The target was a DUF5082 domain-containing protein from Streptococcus.

Target sequence: MADSQNTIALRAEIAQVEKKLKALQAAGKGLGSVKNEIKETYEGGDAEDLYGNKYDEMKDDETKAIKEFKSNFDDKKSSMMEKIHSQERVLAYKLNSLNTQLRFSEIWDAITNK

Starting minibinder sequence: MSEKELEKKVFENYKLLKEIRESLNPEDSTDKLAAEIAQDFFELEDLAEKASKKGKYSKPEMLELLIKWGKNQMKLAKQ

The two are predicted to dock like this:
Amino acid sequence: MADSQNTIALRAEIAQVEKKLKALQAAGKGLGSVKNEIKETYEGGDAEDLYGNKYDEMKDDETKAIKEFKSNFDDKKSSMMEKIHSQERVLAYKLNSLNTQLRFSEIWDAITNK
Amino acid sequence: MSEKELEKKVFENYKLLKEIRESLNPEDSTDKLAAEIAQDFFELEDLAEKASKKGKYSKPEMLELLIKWGKNQMKLAKQ
Repeated sequence: MADSQNTIALRAEIAQVEKKLKALQAAGKGLGSVKNEIKETYEGGDAEDLYGNKYDEMKDDETKAIKEFKSNFDDKKSSMMEKIHSQERVLAYKLNSLNTQLRFSEIWDAITNK
Repeated sequence: MSEKELEKKVFENYKLLKEIRESLNPEDSTDKLAAEIAQDFFELEDLAEKASKKGKYSKPEMLELLIKWGKNQMKLAKQ
């Protein structure tokens, strides 16, 4: 017996949602493993360190720029991780609903299309 | 990995993320996240470039973080 169009459509949608859920899980795992270990302070390993207001001004400007990058990276990572996990929950709920619909559609097909 | 090799990989990711972003379906919620990851990459790359112009410290570390960030966007946009 051929499956109904509804059963075929449900199976296609489930496959699509599963593919998206797997992609979200992979992205969440990968992004969650990224560690931001950037040092925020100027580390003068050079033998040519300078003294005076110009040196202090250059060091201060570099420190501010590095802090801005690190802070933005951490904030964007945290925000994106929350969005990824939220979308995982949405798709998991949708998948459970679709699987339930598929079960009923298959039962109906078995009853009506023997 | 040398700084030049890191810069090359960041630029390659920049190009790929830009192309992928243009192909995304704005009505698809997963594609919206992929676009947001790409936008975040572009903003972080701009900040890294500004920080690198003020001094040489932390540039390789910032480039490595950008490469790792870009890899995760590609997981969402393409398999």

All structures and binding changes described here were computed predictions, not measurements.

Round 1 introduced E36F into the starting design, the initial reference, and gave a much weaker predicted binder. Glu36, in binder helix 2, had formed a salt bridge with target Lys83. Phenylalanine only grazed Lys83 and Met80, so a charge pair was apparently given up for little hydrophobic contact. Binder Tyr57 also lost touch with target Glu43.

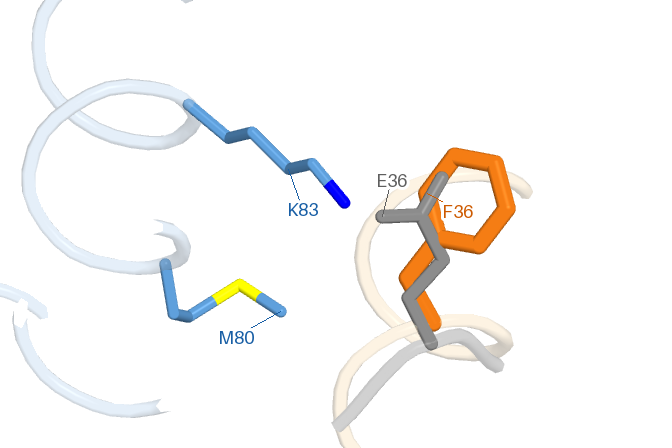
E36F beside target Met80 and Lys83, with the old side chain in gray, the new one in orange and target residues in blue. Each close-up shows one of several predicted models, with close polar atoms joined by dashes; the description keeps to bonds found in a majority of the models.

Round 2 tested L44I, which was probably a far worse binder. Leu44, in helix 2, had nestled against target Phe69, Asn72, Phe73 and Lys76, whereas the variant could not be placed reliably on the target. Isoleucine is equally large and hydrophobic but branches closer to the backbone, suggesting that shape mattered at this site.

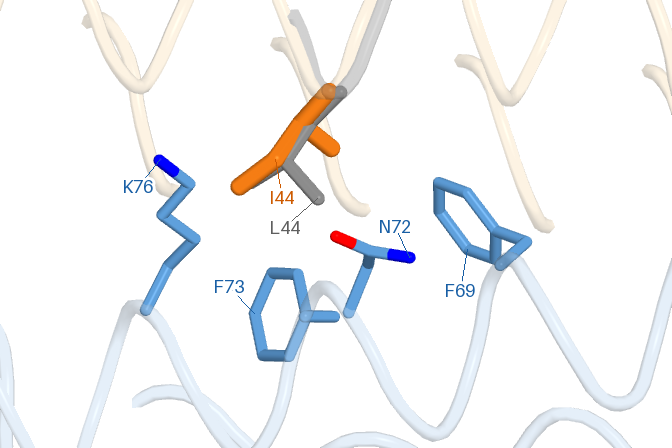
L44I with target Phe69, Asn72, Phe73 and Lys76.

With L65D in round 3, the expected affinity fell sharply. Leu65, in helix 3, had rested against target Asn36, Ile38, Phe69 and Phe73. No credible binding arrangement emerged with aspartate, plausibly because burying a charge in this largely nonpolar patch is costly.

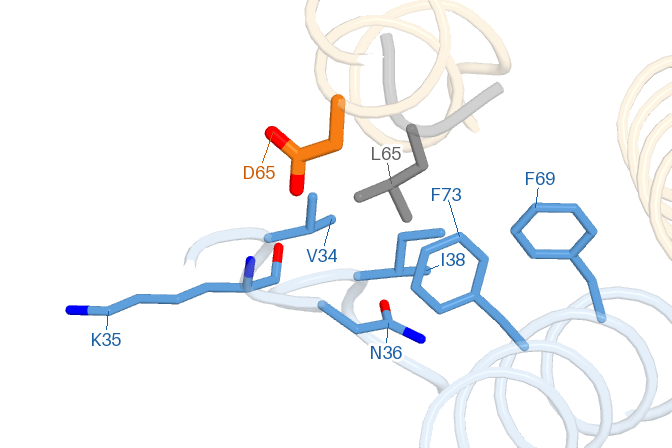
L65D, overlaid on the reference pose, with target Asn36, Ile38, Phe69 and Phe73.

The round 4 mutation, L65A, was classed as affinity-reducing in the prediction. Of the leucine's target partners, alanine kept only Phe73, and binder Lys75 lost target Ala26. The penalty was milder than with aspartate, consistent with a small nonpolar residue underfilling the patch without adding a charge.

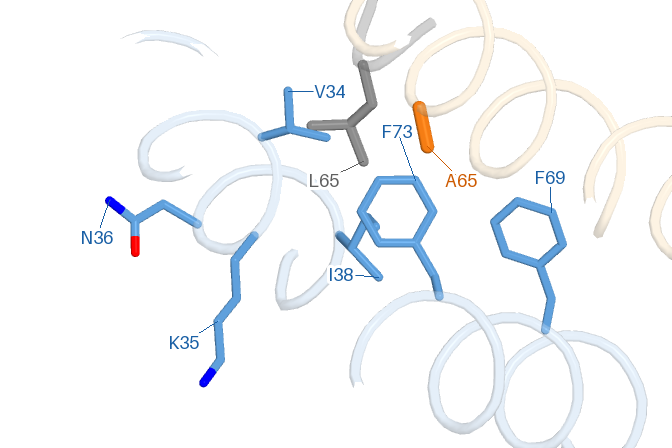
L65A with target Asn36, Ile38, Phe69 and Phe73.

Swapping in S58K and M62W in round 5 left a much weaker predicted binder. Ser58, in the loop before helix 3, had only brushed target Ile38, Lys39 and Ile66, while Met62, within that helix, had lain against Ile38 and Phe69. The variant's position was uncertain. Tryptophan may have been too bulky, but its effect could not be separated from that of the lysine.

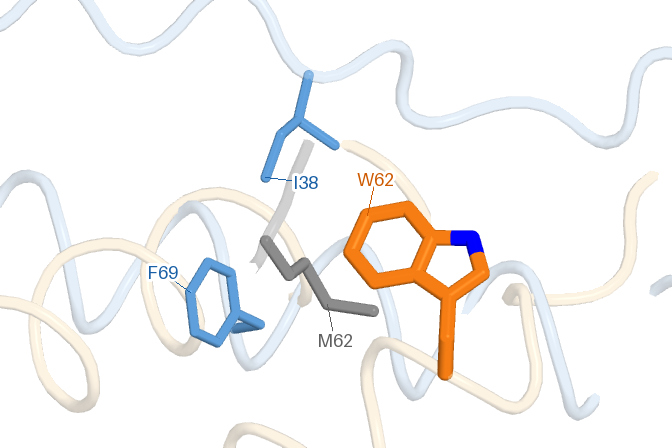
M62W, overlaid on the reference pose, with target Ile38 and Phe69.

Round 6 tested D28W, and the model pointed to a far worse binder. Asp28, in the loop before helix 2, had made a salt bridge with target Lys20. Tryptophan cannot supply that charge pairing, which may explain why no dependable complex was found.

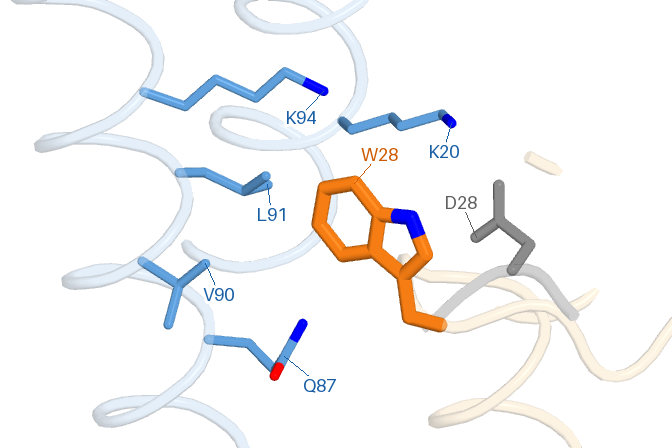
D28W with target Lys20, Gln87 and Leu91.

When the binder carried Y57F and M62S in round 7, its expected affinity fell. Loop residue 57 left target Glu43 for Ile66 and Phe69, and its backbone hydrogen-bonded to Glu62. Ser62 retained target Phe69 but not Ile38. Binder Lys54 also lost target Asp61, Leu76 lost target Ala27, and Asn72 lost its hydrogen bond to the backbone of target Leu31. These losses seemingly outweighed the gains, though neither mutation was isolated.

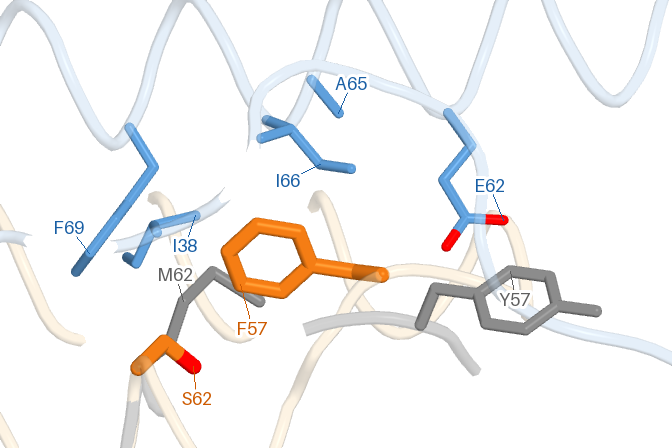
Y57F and M62S, with the old binder overlaid on the new pose, near target Ile38, Glu62, Ile66 and Phe69.

In round 8, Y57H was predicted to enhance affinity. Whereas tyrosine had leaned on target Glu43, histidine sat against Tyr42 and Glu62 and hydrogen-bonded to Glu62 through both side chain and backbone. Binder Lys56 added a backbone hydrogen bond to the same glutamate. The compact, polar ring appeared to fasten the loop to this acidic site, and the variant became the reference.

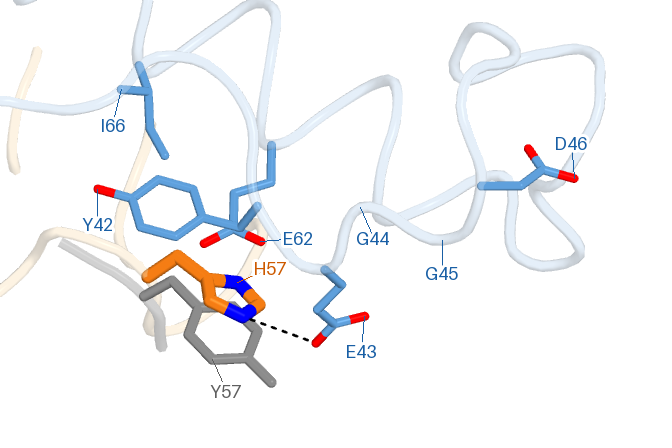
Y57H with target Tyr42, Glu43 and Glu62.

Round 9 combined L33K and L44D, producing a much weaker binder in the model. Both leucines lay in helix 2, Leu33 against target Met80, Lys83, Ile84 and Gln87, and Leu44 against the patch around Phe69 and Phe73. The variant found no convincing placement. Either new charge could have disrupted nonpolar packing, and Lys33 might also have repelled target Lys83.

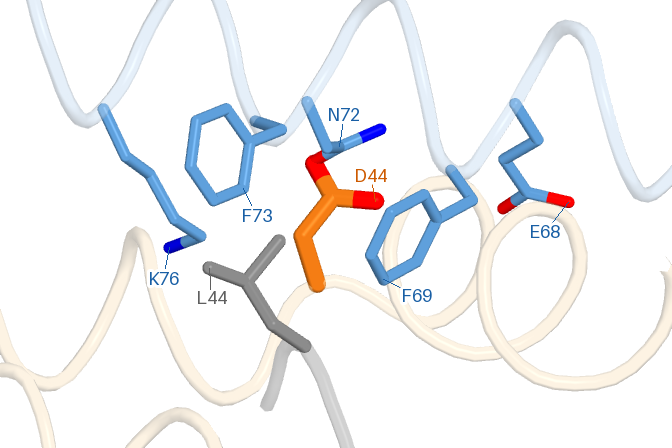
L44D, overlaid on the reference pose, with target Phe69, Asn72, Phe73 and Lys76.

Round 10 paired D28W with T30D, probably making a far worse binder. Asp28 had again been paired with target Lys20, while Thr30, in helix 2, had only skimmed Lys20, Gln87 and Leu91. As with D28W alone, the binding geometry was unresolved, so a nearby aspartate evidently did not make up for the one removed.

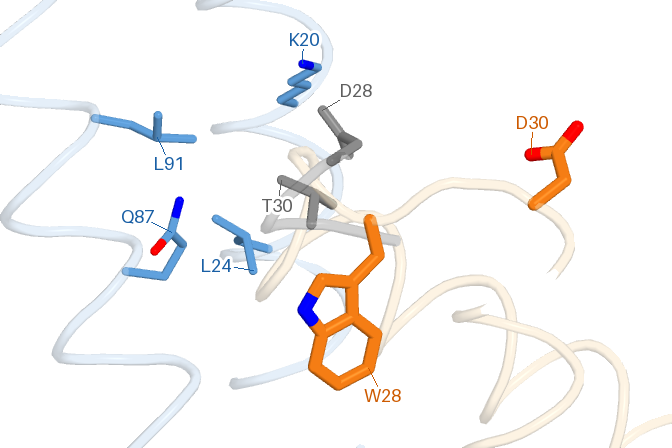
T30D and D28W, overlaid on the reference pose, with target Lys20, Leu24, Gln87 and Leu91.

With L47A in round 11, predicted affinity declined. Leu47, in helix 2, had spanned target Glu68, Phe69 and Asn72, but alanine reached only Phe69. Binder Leu44 lost Phe69 as well, and Lys54 lost target Asp61 and Glu62, although binder Glu61 gained target Ile38. The shorter side chain seemed to loosen this stretch of the helix against the target.

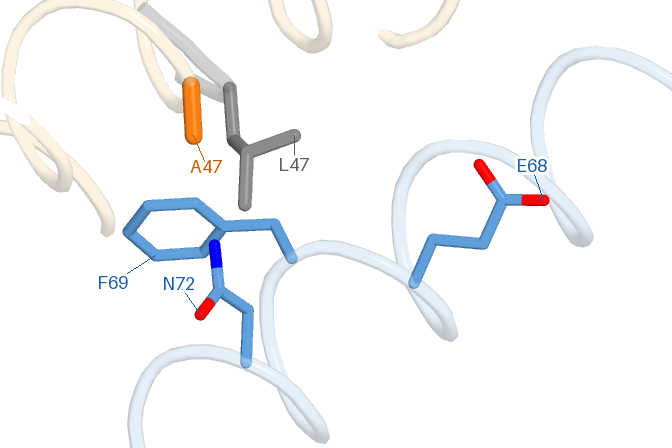
L47A with target Glu68, Phe69 and Asn72.

The round 12 pair, N25D and H57F, was predicted to be strongly affinity-reducing. Loop position 25 had no persistent target contact in either form. Phe57 preserved the contacts with target Tyr42 and Glu62 and the backbone hydrogen bond, but lacked histidine's side-chain bond to Glu62. Binder Glu61 gained target Ile38. The missing bond was a plausible cause, although an indirect effect of Asp25 remained possible.

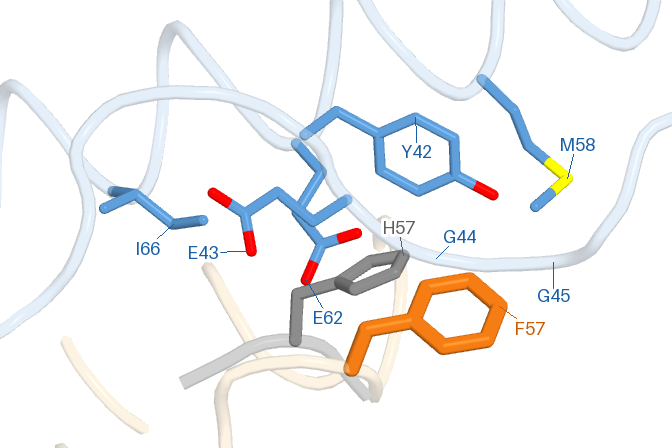
H57F with target Tyr42 and Glu62.

Introducing H57F with L65M in round 13 yielded a much weaker predicted binder. Met65 kept the leucine's contacts with target Asn36, Ile38 and Phe73 and added Phe69. Phe57 again lacked the side-chain bond to target Glu62, while binder Lys56 lost its backbone bond there and Lys54 lost target Asp61. The repeated pattern cast suspicion on H57F without clearing the methionine.

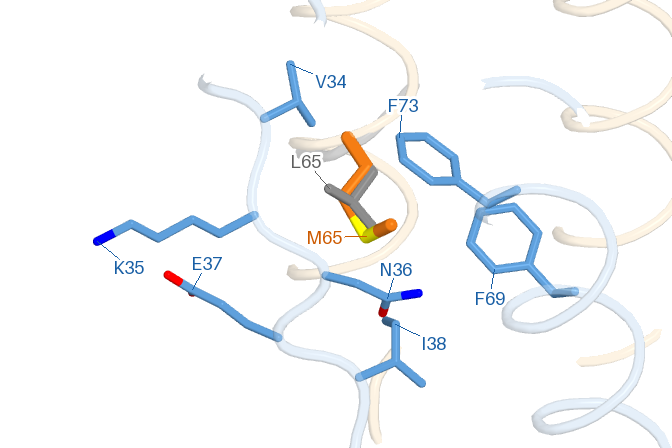
L65M with target Asn36, Ile38, Phe69 and Phe73.

Round 14 tested E43R and L76M, together probably a worse binder. In helix 2, arginine exchanged Glu43's salt bridge with target Lys76 for one with Glu68, while still touching that like-charged lysine. In helix 3, Met76 kept target Leu24 and traded Ala23 for Ala27. Binder Glu61 and Gln79 gained target Ile38 and Lys19, respectively. The charge reversal may have been costly, but it was not tested alone.

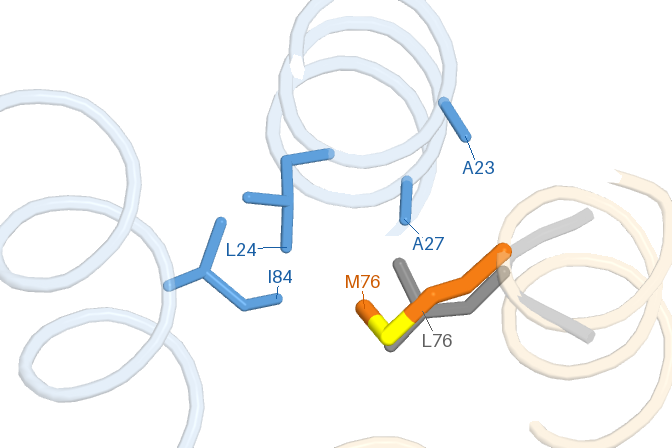
L76M with target Ala23, Leu24 and Ala27.

When K15D and I37M were added in round 15, expected affinity rose. Position 15, in helix 1, stayed clear of the target. In helix 2, Ile37 had touched target Met80, and the longer, more flexible methionine reached Leu31 too. Binder Lys75 gained target Ala27 and Gln79 gained Lys19, while Leu76 lost Ala23. Better hydrophobic filling was a reasonable explanation, but Asp15 could have contributed indirectly. Both mutations were carried into the new reference.

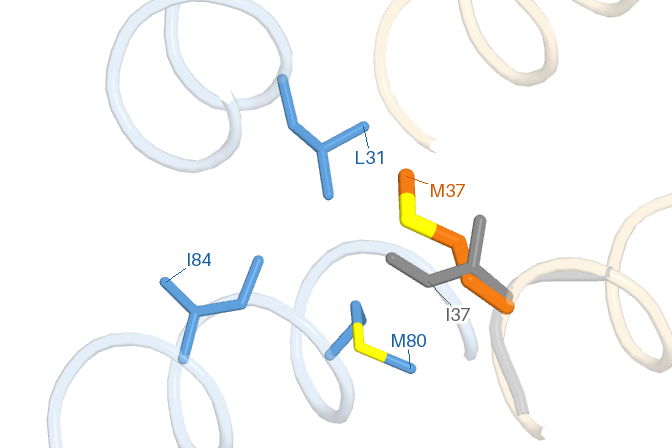
I37M with target Leu31, Met80 and Ile84.

In round 16, K59R with L76F was classed as about neutral for predicted affinity. Neither residue at loop position 59 engaged the target consistently. Phe76 added target Ala23 to the leucine's contacts with Leu24 and Ala27. Binder Thr30 gained a hydrogen bond to target Gln87, but Gln79 lost Lys19 and Lys20. Gains and losses may have cancelled, and the reference was retained.

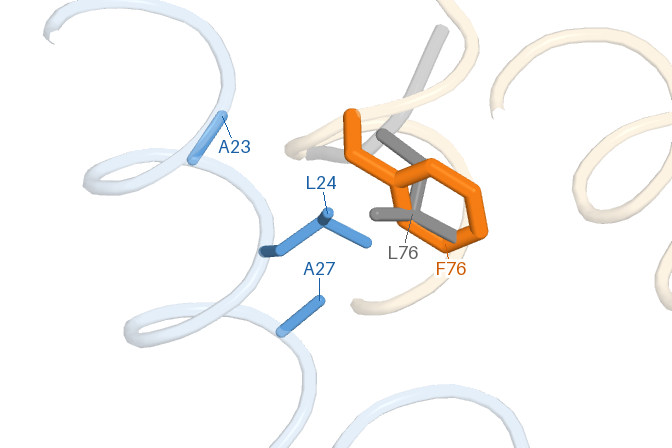
L76F with target Ala23, Leu24 and Ala27.

Swapping in S58G in round 17 left predicted binding much like that of the reference. Ser58 had no lasting target contact in this background, and glycine came only marginally into contact with target Tyr42. Binder Met37 lost target Leu31 and Gln79 lost Lys20 without evident cost. The serine side chain appeared dispensable, but the mutation was not adopted.

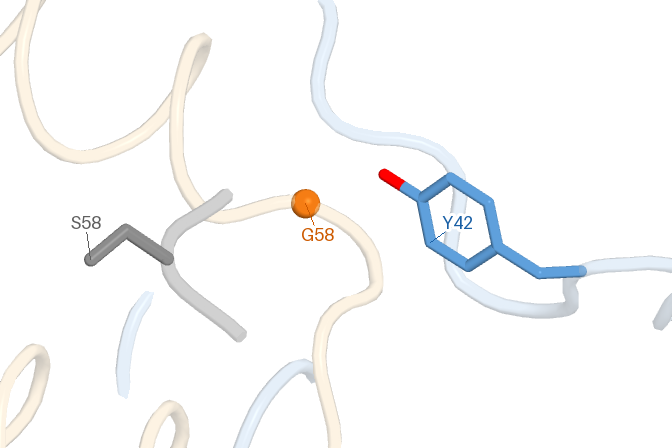
S58G, with the old binder overlaid on the new pose, near target Tyr42.

Round 18 tested D28E, probably a neutral change. Glutamate preserved the salt bridge to target Lys20 and also lay along that side chain. Binder Leu65 gained target Phe69, while Met37 lost Leu31, again suggesting that this contact alone was not decisive. Together with D28W, the result implied that negative charge mattered more at position 28 than exact length. The reference was unchanged.

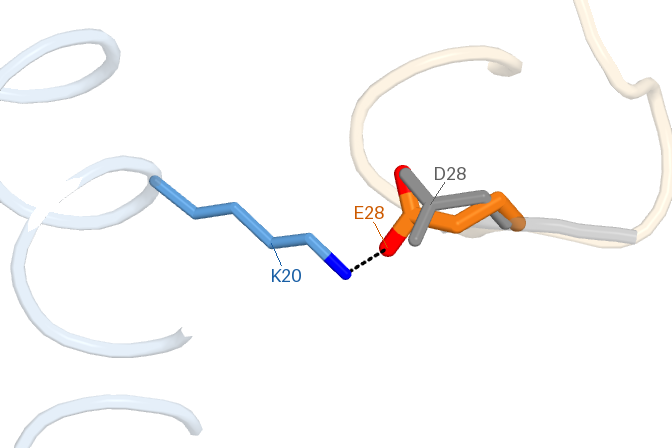
D28E with target Lys20.

The best design was the round 15 variant, which carried K15D, I37M and Y57H. It had a confidently modelled interface and was predicted to bind far better than the starting design.

Final sequence: MSEKELEKKVFENYDLLKEIRESLNPEDSTDKLAAEMAQDFFELEDLAEKASKKGKHSKPEMLELLIKWGKNQMKLAKQ

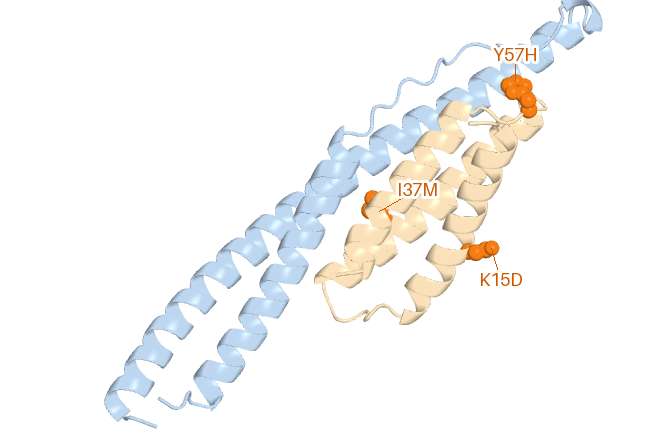
The final complex, with the target in pale blue, the binder in pale orange and the side chains that differ from the start as orange spheres.

Overall, the predictions favored a hydrophobic center on binder helices 2 and 3, covering the target surface around Phe69 and Phe73. Leucine was preferred to every replacement tried at binder positions 44, 47 and 65. Met62 and Trp69 also lay on this surface, although neither was varied alone. Methionine at 37, facing target Leu31 and Met80, was favored in combination with Asp15, and position 76 accepted leucine or, alongside K59R, phenylalanine against target Leu24 and Ala27.

Around that center, the predictions favored polar partners matched to the target's charges: aspartate or glutamate at binder position 28 for Lys20, glutamate at 36 for Lys83, and histidine at 57 to hydrogen-bond with Glu62. Binder Asp40 and Glu43 paired with target Lys76, though their individual contributions were not established. The changes to avoid, by these predictions, were aromatic residues in place of the acids at 28 and 36, charge in the nonpolar center, alanine at 47 or 65, isoleucine at 44 and, less certainly, phenylalanine at 57.